Designing a minibinder against a Chitinilyticum SGNH/GDSL hydrolase

A loop aspartate, set between a valine and a glycine, is the landmark of this site on an SGNH/GDSL hydrolase family protein from Chitinilyticum. The site also includes other acidic side chains and several helical leucines. A 64-residue minibinder meets it with two helices.

Target sequence, possibly one domain of the protein: MEILDSGATRRCVALLGDSIFDNASYVPGQPAVIEQLQVSLPEPWQGLLLAVDGAVTRDVQVQLQHLPEEVSHVVISSGGNDALQCLYLLGDRVNTIGEALTQLQWHIRQPFRRTYRDMLLQAKYTGRPVTVCTIYNKIPDLGLAEQAALALFNEIILEEAASLHIPVLDLRVICDEADDYSEVSTIEPSARGGQKIVDAIVTSLLSEPDHHQYSIA

Starting binder: SKHTPEEIAAKRAKLERQMAHLRERMKELDAMPDGPQALPKAIKKRRVRDLLAVFSYLYAKYAA

Folding the sequences together gives this model.
């Protein structure tokens, strides 16, 4: 084979990131997101799983460094594990609400923004269309303080994606029901939630040659 | 809002099942050969430890 006809046969979407995509261990006896994607993609599309359960945003840079040549499109889910690693801050004692907000902003905003921006720039540098996900926030039994802290991460994701004109799949509205979350680990997608995410990915890939989902207007 | 004893029992039982799943996952990860999977294995084990710590904290919180 002299040259691959890359324009005609390179419809390969890679899932990068964390356990939102690498969720097999949390849906025993049911399909994982990558299996749902393979079934839902029309010919000649292929899905590829590069995400690693547990990855933080910095780990996605390694996934991008090893992106196979056949990958034509990239979908990234990261930030949830970055948020998990900051959860301990909610146990800190403060005297005022203003102190709490200042502490959260100081510990979260600058380090996460820098890391997330570095990842997005690397993703754009690959030259492949990139779509990112927000971190879903309708996890069963997620407390109000945890929801508020999670919003800080999502605000950064949305602002950075907007500034770089990267489309967003907003999992906060896609995974909007309790049954969208795994019974064995409620912070992971169930098979039902996974199918909703897959449907959004497939719709994004098929309905538009450029990035209209959650693009800046 | 305040939870009933039955709701608290259900939340604790759910956390117990999730923690049990994570302990089994750690056993599976420990059994994986390192080789080219060494970095993904380490990432997954770190996450299991982090989740076990969080779920244990929440579990203790519902004991009060």
């Amino acid at each position: 084979m002299e040259i691959l006809d890359s324009g005609a046969t390179r419809r390969c979407v890679a899932l990068l990131g964390d356990s939102i995509f690498d969720n097999a261990s949390y849906v025993p006896g049911q399909p994982a997101v990558i299996e749902q994607l393979q079934v839902s993609l029309p010919e000649p599309w292929q899905g590829l799983l590069l995400a690693v359960d547990g990855a933080v945003t910095r780990d996605v840079q390694v996934q991008l460094q090893h992106l196979p040549e056949e990958v034509s499109h990239v979908v990234i889910s990261s930030g949830g594990n970055d948020a998990l690693q900051c959860l301990y801050l909610l146990g800190d004692r403060v005297n005022t609400i203003g102190e709490a907000l200042t502490q959260l902003q100081w510990h979260i905003r600058q380090p996460f923004r820098r890391t997330y921006r570095d990842m997005l720039l690397q993703a754009k540098y690959t030259g492949r269309p990139v779509t990112v996900c927000t971190i879903y926030n309708k996890i069963p039994d997620l407390g109000l303080a945890e929801q508020a802290a999670l919003a800080l991460f999502n605000e950064i994701i949305l602002e950075e994606a907007a500034s770089l004109h990267i489309p967003v799949l907003d999992l906060r509205v896609i995974c909007d029901e309790a049954d969208d979350y795994s019974e064995v680990s409620t912070i992971e997608p169930s098979a039902r939630g996974g199918q909703k995410i897959v449907d959004a990915i497939v719709t994004s890939l098929l309905s538009e040659p450029d990035h209209h989902q959650y693009s800046i207007a | 809002s305040k939870h009933t004893p039955e709701e608290i029992a259900a939340k604790r039982a759910k956390l117990e099942r999730q923690m049990a799943h994570l302990r089994e996952r750690m056993k599976e990860l420990d059994a994986m050969p390192d080789g080219p999977q060494a970095l993904p294995k380490a990432i997954k084990k770190r996450r299991v430890r982090d989740l076990l710590a969080v779920f244990s904290y929440l579990y203790a919180k519902y004991a009060a």

That aspartate, target D53, begins with salt bridges to binder R25 on helix 1 and R47 on helix 2. Each variant makes one change to the baseline, meaning the best binder design so far. All structures and effects on binding described here are computed, not measured.

1. Q: Binder R47, on helix 2, forms salt bridges with target D53 and E188, hydrogen-bonds to S19 and N81, and rests on G54. What does R47K do?
A: The modelled interaction gets stronger, and R47K joins the baseline. Lysine loses the N81 hydrogen bond, keeps the other contacts and adds packing against D53. The shorter side chain may seat its positive charge more comfortably between the two acids.

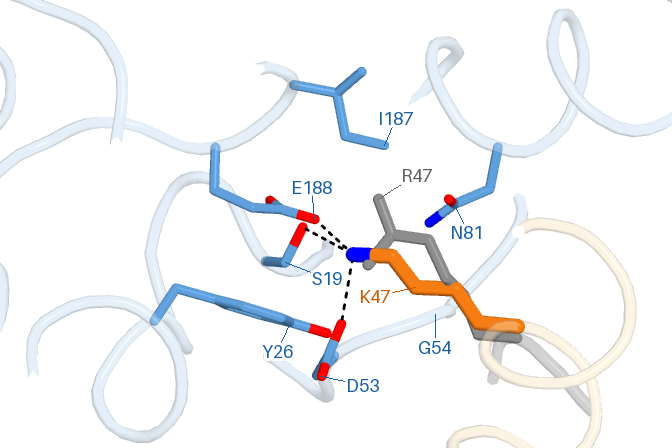
R47K is shown near target S19, D53, G54, N81 and E188, with the old side chain gray, the new one orange and target residues blue. In every panel, a dashed line is a polar contact in that particular model; the discussion ignores those that don't recur across predictions.

2. Q: Binder I43, on helix 2, lies against target V52, G54, A55 and D59. How does I43Y fare?
A: The change is predicted to be strongly deleterious and is dropped. The variant cannot be placed on the target with confidence, so its contacts are unknown. The aromatic ring may be too bulky for this spot.

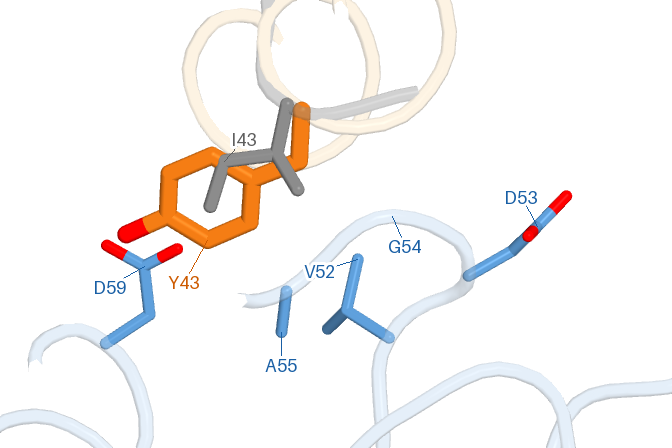
I43Y is shown with target V52, D53, G54, A55 and D59.

3. Q: Binder L39, on helix 2, has no consistent contact with the target. What follows from L39M?
A: The predicted effect is neutral, so L39 stays. Methionine finds no lasting partner either, which probably explains why exchanging these hydrophobic side chains matters little.

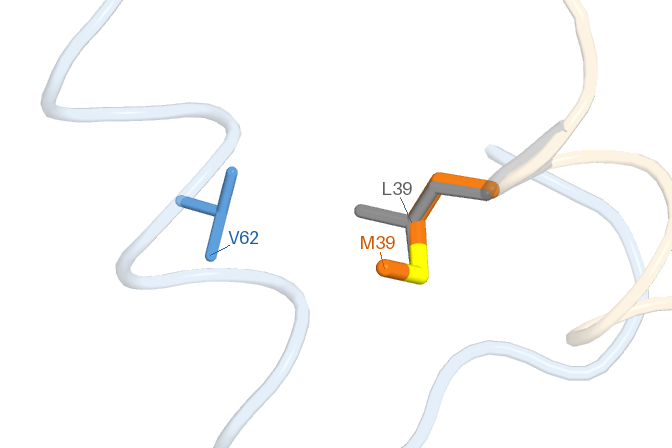
L39M is shown with target V62.

4. Q: In the baseline, binder K14 on helix 1 forms a salt bridge with target D141. What happens with K14R?
A: The modelled interaction stays about the same, and the baseline keeps K14. Arginine makes the same salt bridge, suggesting that either positive side chain serves here.

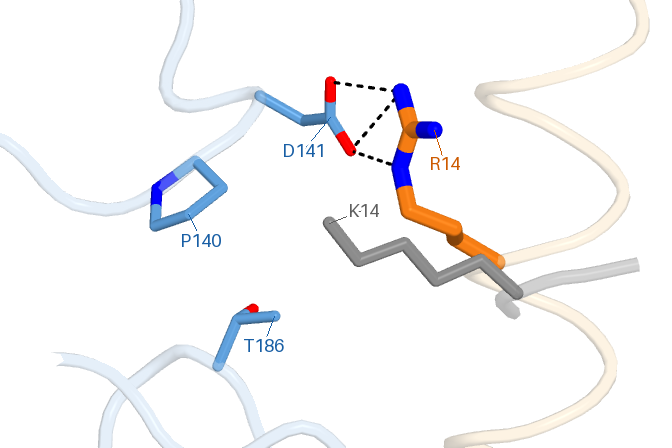
K14R is shown with target P140, D141 and T186.

5. Q: Binder V54, on helix 2, sits against target L87. What is the effect of V54F?
A: This change is predicted to be beneficial and is carried forward with R47K. Phenylalanine keeps L87 and also reaches target L84 and E146. Binder Y57 gains a hydrogen bond to E146 and binder K61 a salt bridge with it, while binder R25 and K47 lose their packing against target S25 and D53, respectively. The larger ring probably covers the leucine patch better and may help this end of the helix settle against the target.

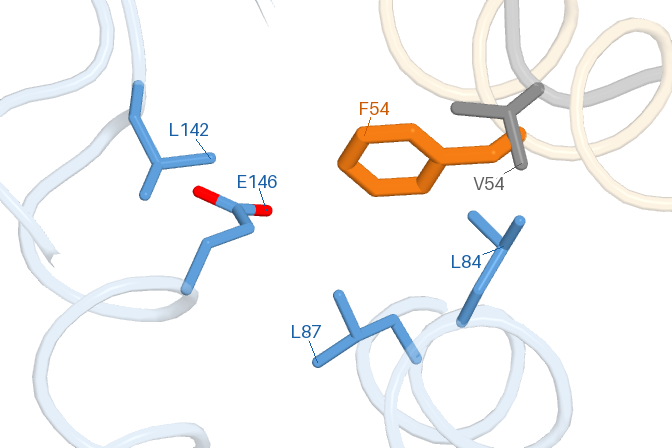
V54F is shown with target L84, L87, L142 and E146.

6. Q: Binder K47 pairs with target D53 and E188, hydrogen-bonds to S19 and touches G54. How does K47H compare?
A: The modelled interaction gets weaker, so lysine stays. Histidine lies against D53 and G54 and hydrogen-bonds to E188, but both salt bridges and the S19 bond are gone. Binder K14, Q18 and F54 also lose contacts. Being shorter and mostly uncharged, histidine is likely a poor partner for these acids.

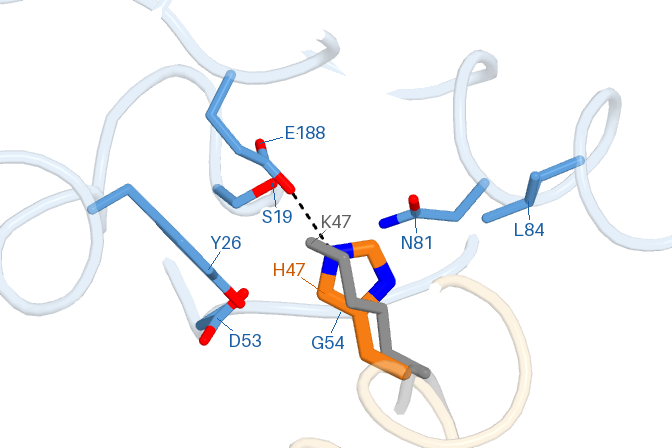
K47H is shown with target S19, D53, G54 and E188.

7. Q: With F54 now in the baseline, binder I43 still contacts target V52, G54, A55 and D59. What does I43Y do in this setting?
A: The modelled interaction gets much weaker, and the change is again discarded. Tyrosine touches the same residues and adds a hydrogen bond to D59, while binder K44 loses its packing against target V52. These contacts do not explain so large a drop, though the ring may fit awkwardly against the loop.

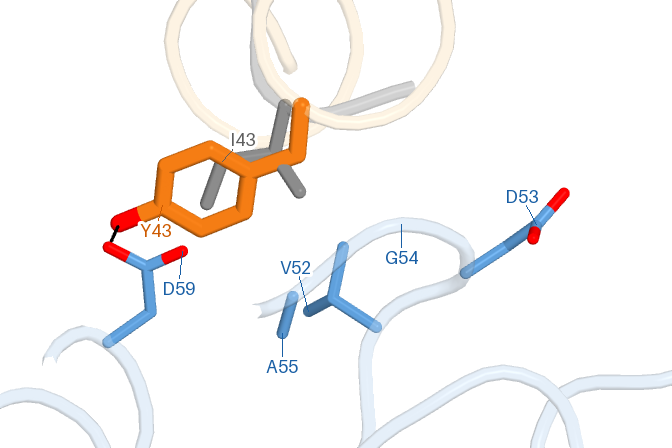
I43Y is shown beside target V52, G54, A55 and D59.

8. Q: Binder A13, on helix 1, makes no lasting target contact. What comes of A13R?
A: It is predicted to be neutral and is not kept. Binder Q18 picks up packing against target T186, but the arginine itself has no regular partner. Its charge presumably lies too far from the target to matter.

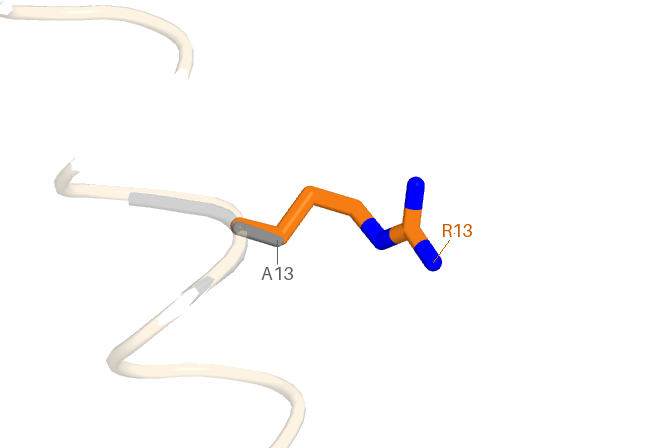
A13R is shown with no target residue near enough to be drawn.

9. Q: Binder K11, on helix 1, forms a salt bridge with target D141. How does K11M fare?
A: The modelled interaction is essentially unchanged, and K11 remains. Methionine rests against D141 without pairing charges, and binder Q18 gains packing against target S185 and T186. The salt bridge seems dispensable, perhaps because binder K14 also pairs with D141.

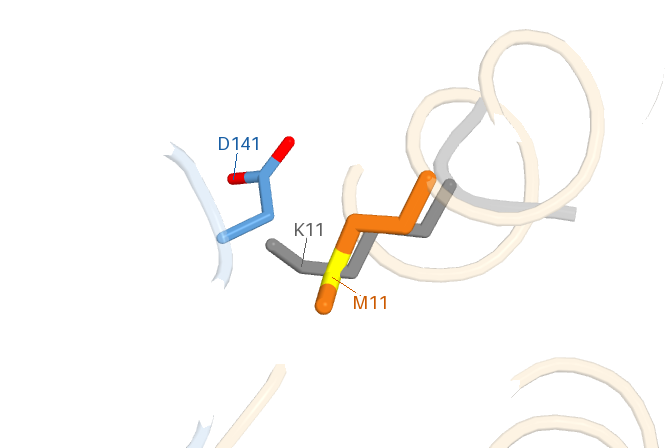
K11M is shown with target D141.

10. Q: What if the same binder lysine, paired with target D141, undergoes K11R instead?
A: The prediction is again neutral, leaving the baseline as it is. Arginine keeps the salt bridge and adds packing against D141. Since lysine, methionine and arginine perform alike, this position appears tolerant.

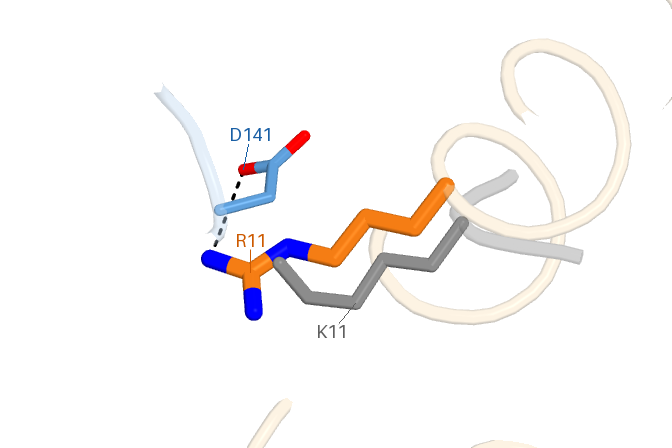
K11R is shown with target D141.

11. Q: Binder L58, on helix 2, only grazes target E146. What does L58K do?
A: The change is predicted to be neutral, and L58 stays. Lysine forms a salt bridge with E146 and a hydrogen bond to the backbone of target D141, while binder Y57 loses its hydrogen bond to E146. The gains and the loss may offset each other.

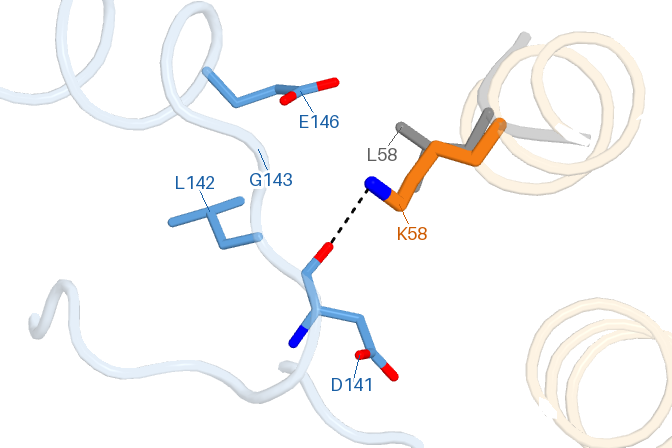
L58K is shown with target D141, L142, G143 and E146.

12. Q: Binder Y62, near the end of helix 2, makes marginal contact with target D141. What is the effect of Y62R?
A: The modelled interaction holds roughly level, so the change is not adopted. Arginine hydrogen-bonds to the D141 backbone. Such a bond at the edge of an interface probably offers little over bonding to water.

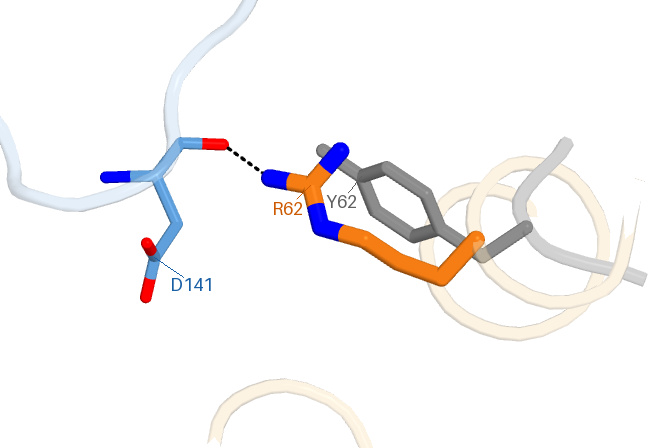
Y62R is shown with target D141.

13. Q: Binder I43 covers target V52, G54, A55 and D59. What happens with I43Q?
A: This variant is predicted to be deleterious, and isoleucine is retained. Glutamine touches V52 and D59 and hydrogen-bonds to D59, but gives up G54 and A55. Binder Q18 also loses its bond to the side chain of target T186. Together with the tyrosine results, this suggests that a compact hydrophobic fit matters more here than a bond to D59.

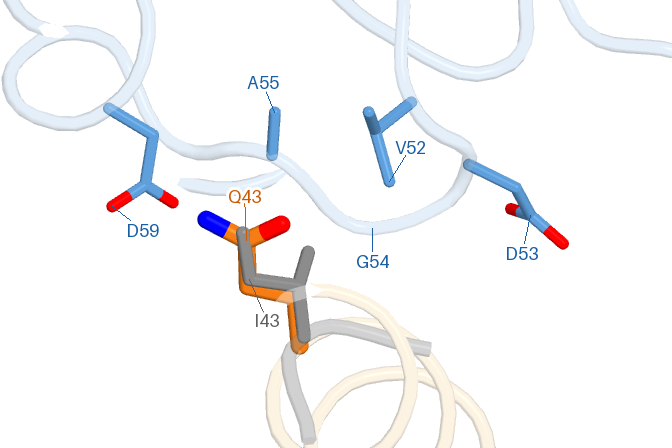
I43Q is shown with target V52, G54, A55 and D59.

14. Q: In the baseline, binder P40 on helix 2 just brushes target V52. How does P40V compare?
A: Its predicted effect is neutral, and proline stays. Valine makes fuller contact with V52, but this small hydrophobic addition apparently counts for little.

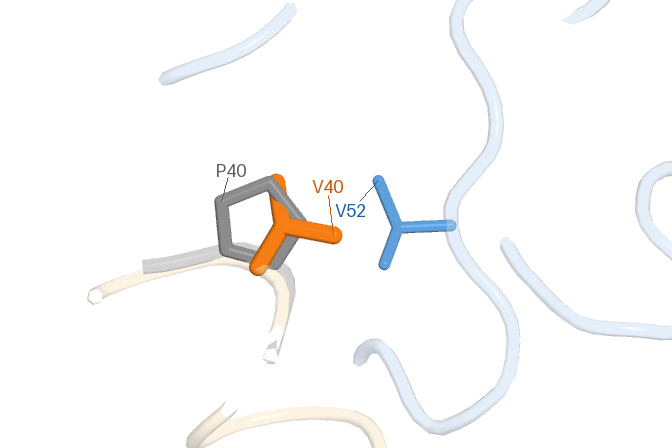
P40V is shown with target V52.

15. Q: Binder Q18, on helix 1, hydrogen-bonds to both the backbone and the side chain of target T186. What follows from Q18R?
A: The modelled interaction gets weaker, and the baseline keeps Q18. Arginine bonds to the backbone of target E183 instead of to T186. Binder K14, L51 and F54 also lose contacts with target D141, L84 and E146, respectively. Glutamine's amide, which can both donate and accept hydrogen bonds, likely suits this loop, whereas the longer arginine may shift the binder.

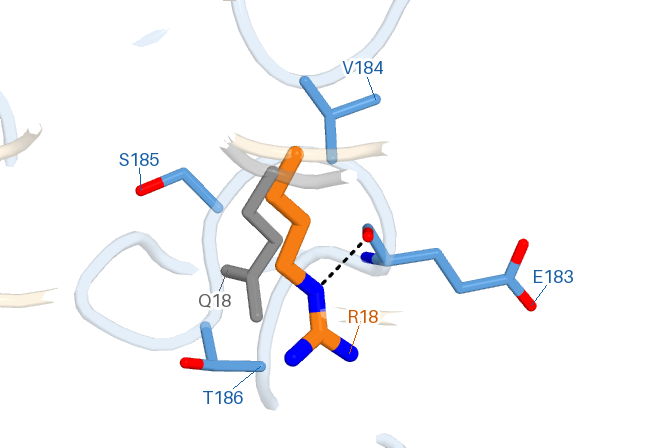
Q18R is shown with target E183, V184, S185 and T186.

16. Q: Binder L58 is in faint contact with target E146. What does L58I do?
A: It is predicted to be neutral and is left out. Isoleucine likewise only skims E146, and binder Y57 loses its hydrogen bond to that residue. As with L58K, neither the side chain at this position nor that bond seems decisive.

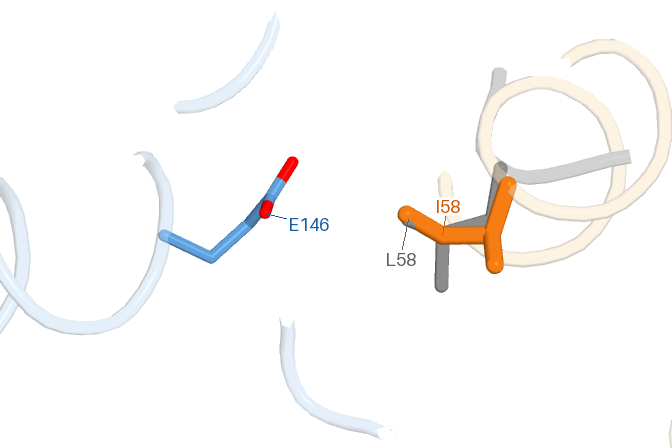
L58I is shown with target E146.

17. Q: Binder Y62 lightly touches target D141. How does Y62A fare?
A: The modelled interaction is about as strong as before, and Y62 remains. Alanine makes no consistent contact. Binder K11 loses its salt bridge with D141, and binder H21 gains a hydrogen bond to the backbone of target S25. With arginine also neutral here, the tyrosine ring probably contributes little.

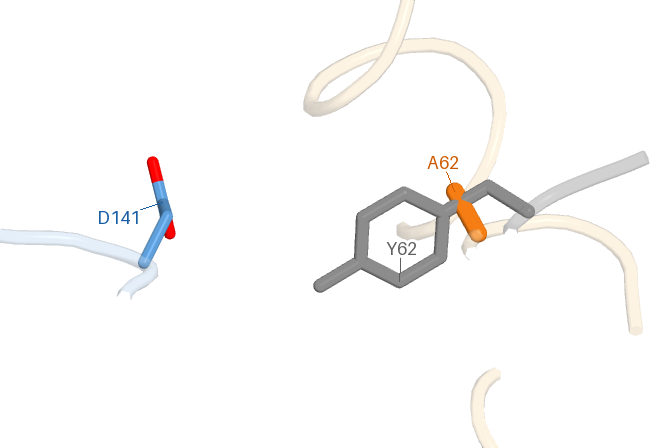
Y62A is shown with target D141.

18. Q: Binder K47 bridges target D53 and E188 while contacting S19 and G54. What is the effect of K47N?
A: The change is predicted to be strongly deleterious, so K47 stays. Asparagine hydrogen-bonds to D53 and touches G54, but loses both salt bridges and the S19 bond. Binder K14, R46 and F54 lose contacts too. A short, uncharged amide probably cannot serve both acids as lysine and arginine do.

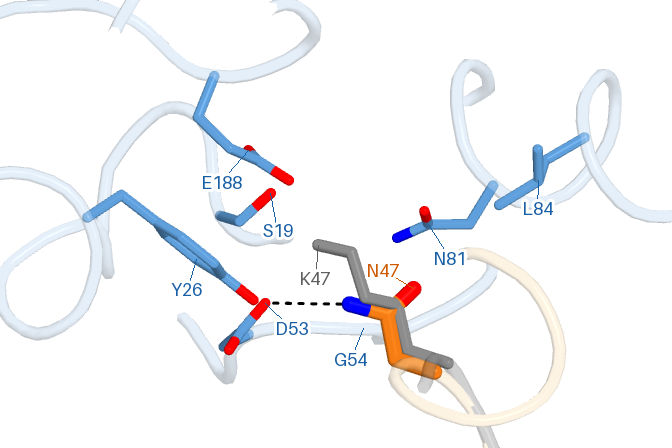
K47N is shown with target S19, D53, G54 and E188.

The best design overall carries R47K and V54F. Its modelled interaction is much stronger than that of the starting binder, and its interface is predicted with confidence.

Final binder: SKHTPEEIAAKRAKLERQMAHLRERMKELDAMPDGPQALPKAIKKRKVRDLLAFFSYLYAKYAA

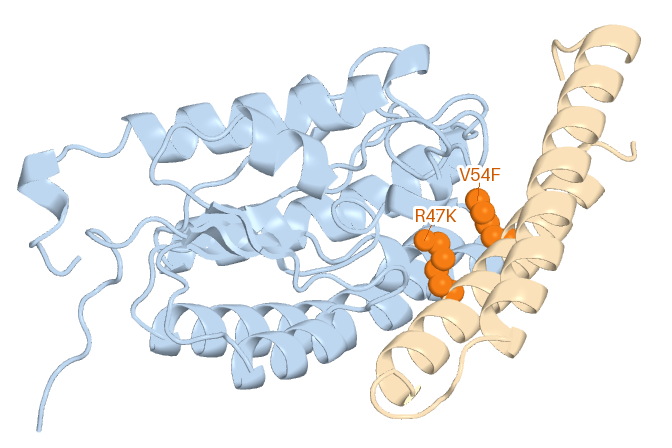
The whole final complex is shown with the target pale blue, the binder pale orange and the changed side chains, K47 and F54, as orange spheres.

The predictions favor a binder whose helix 2 meets both the acidic and the hydrophobic parts of this site. Binder position 47 calls for a long, positive side chain between target D53 and E188, with lysine ahead of arginine. At position 54, phenylalanine across target L84 and L87 is preferred to the smaller valine. Position 43 does best with compact, hydrophobic isoleucine against the target loop from V52 to A55. On helix 1, position 18 favors glutamine bonded to target T186. Binder H21, R25, K44, R46, D50, L51, Y57 and K61 complete the interface, though no variant tests them directly.

The same predictions argue against histidine or asparagine at binder position 47, tyrosine or glutamine at 43, and arginine at 18, even though each can form a new hydrogen bond. The changes tried at 11, 13, 14, 39, 40, 58 and 62 are predicted to be neutral, including those that add contacts with target D141 or E146. What the predictions favor is a match of charge, size and hydrogen bonding at binder positions 18, 43, 47 and 54.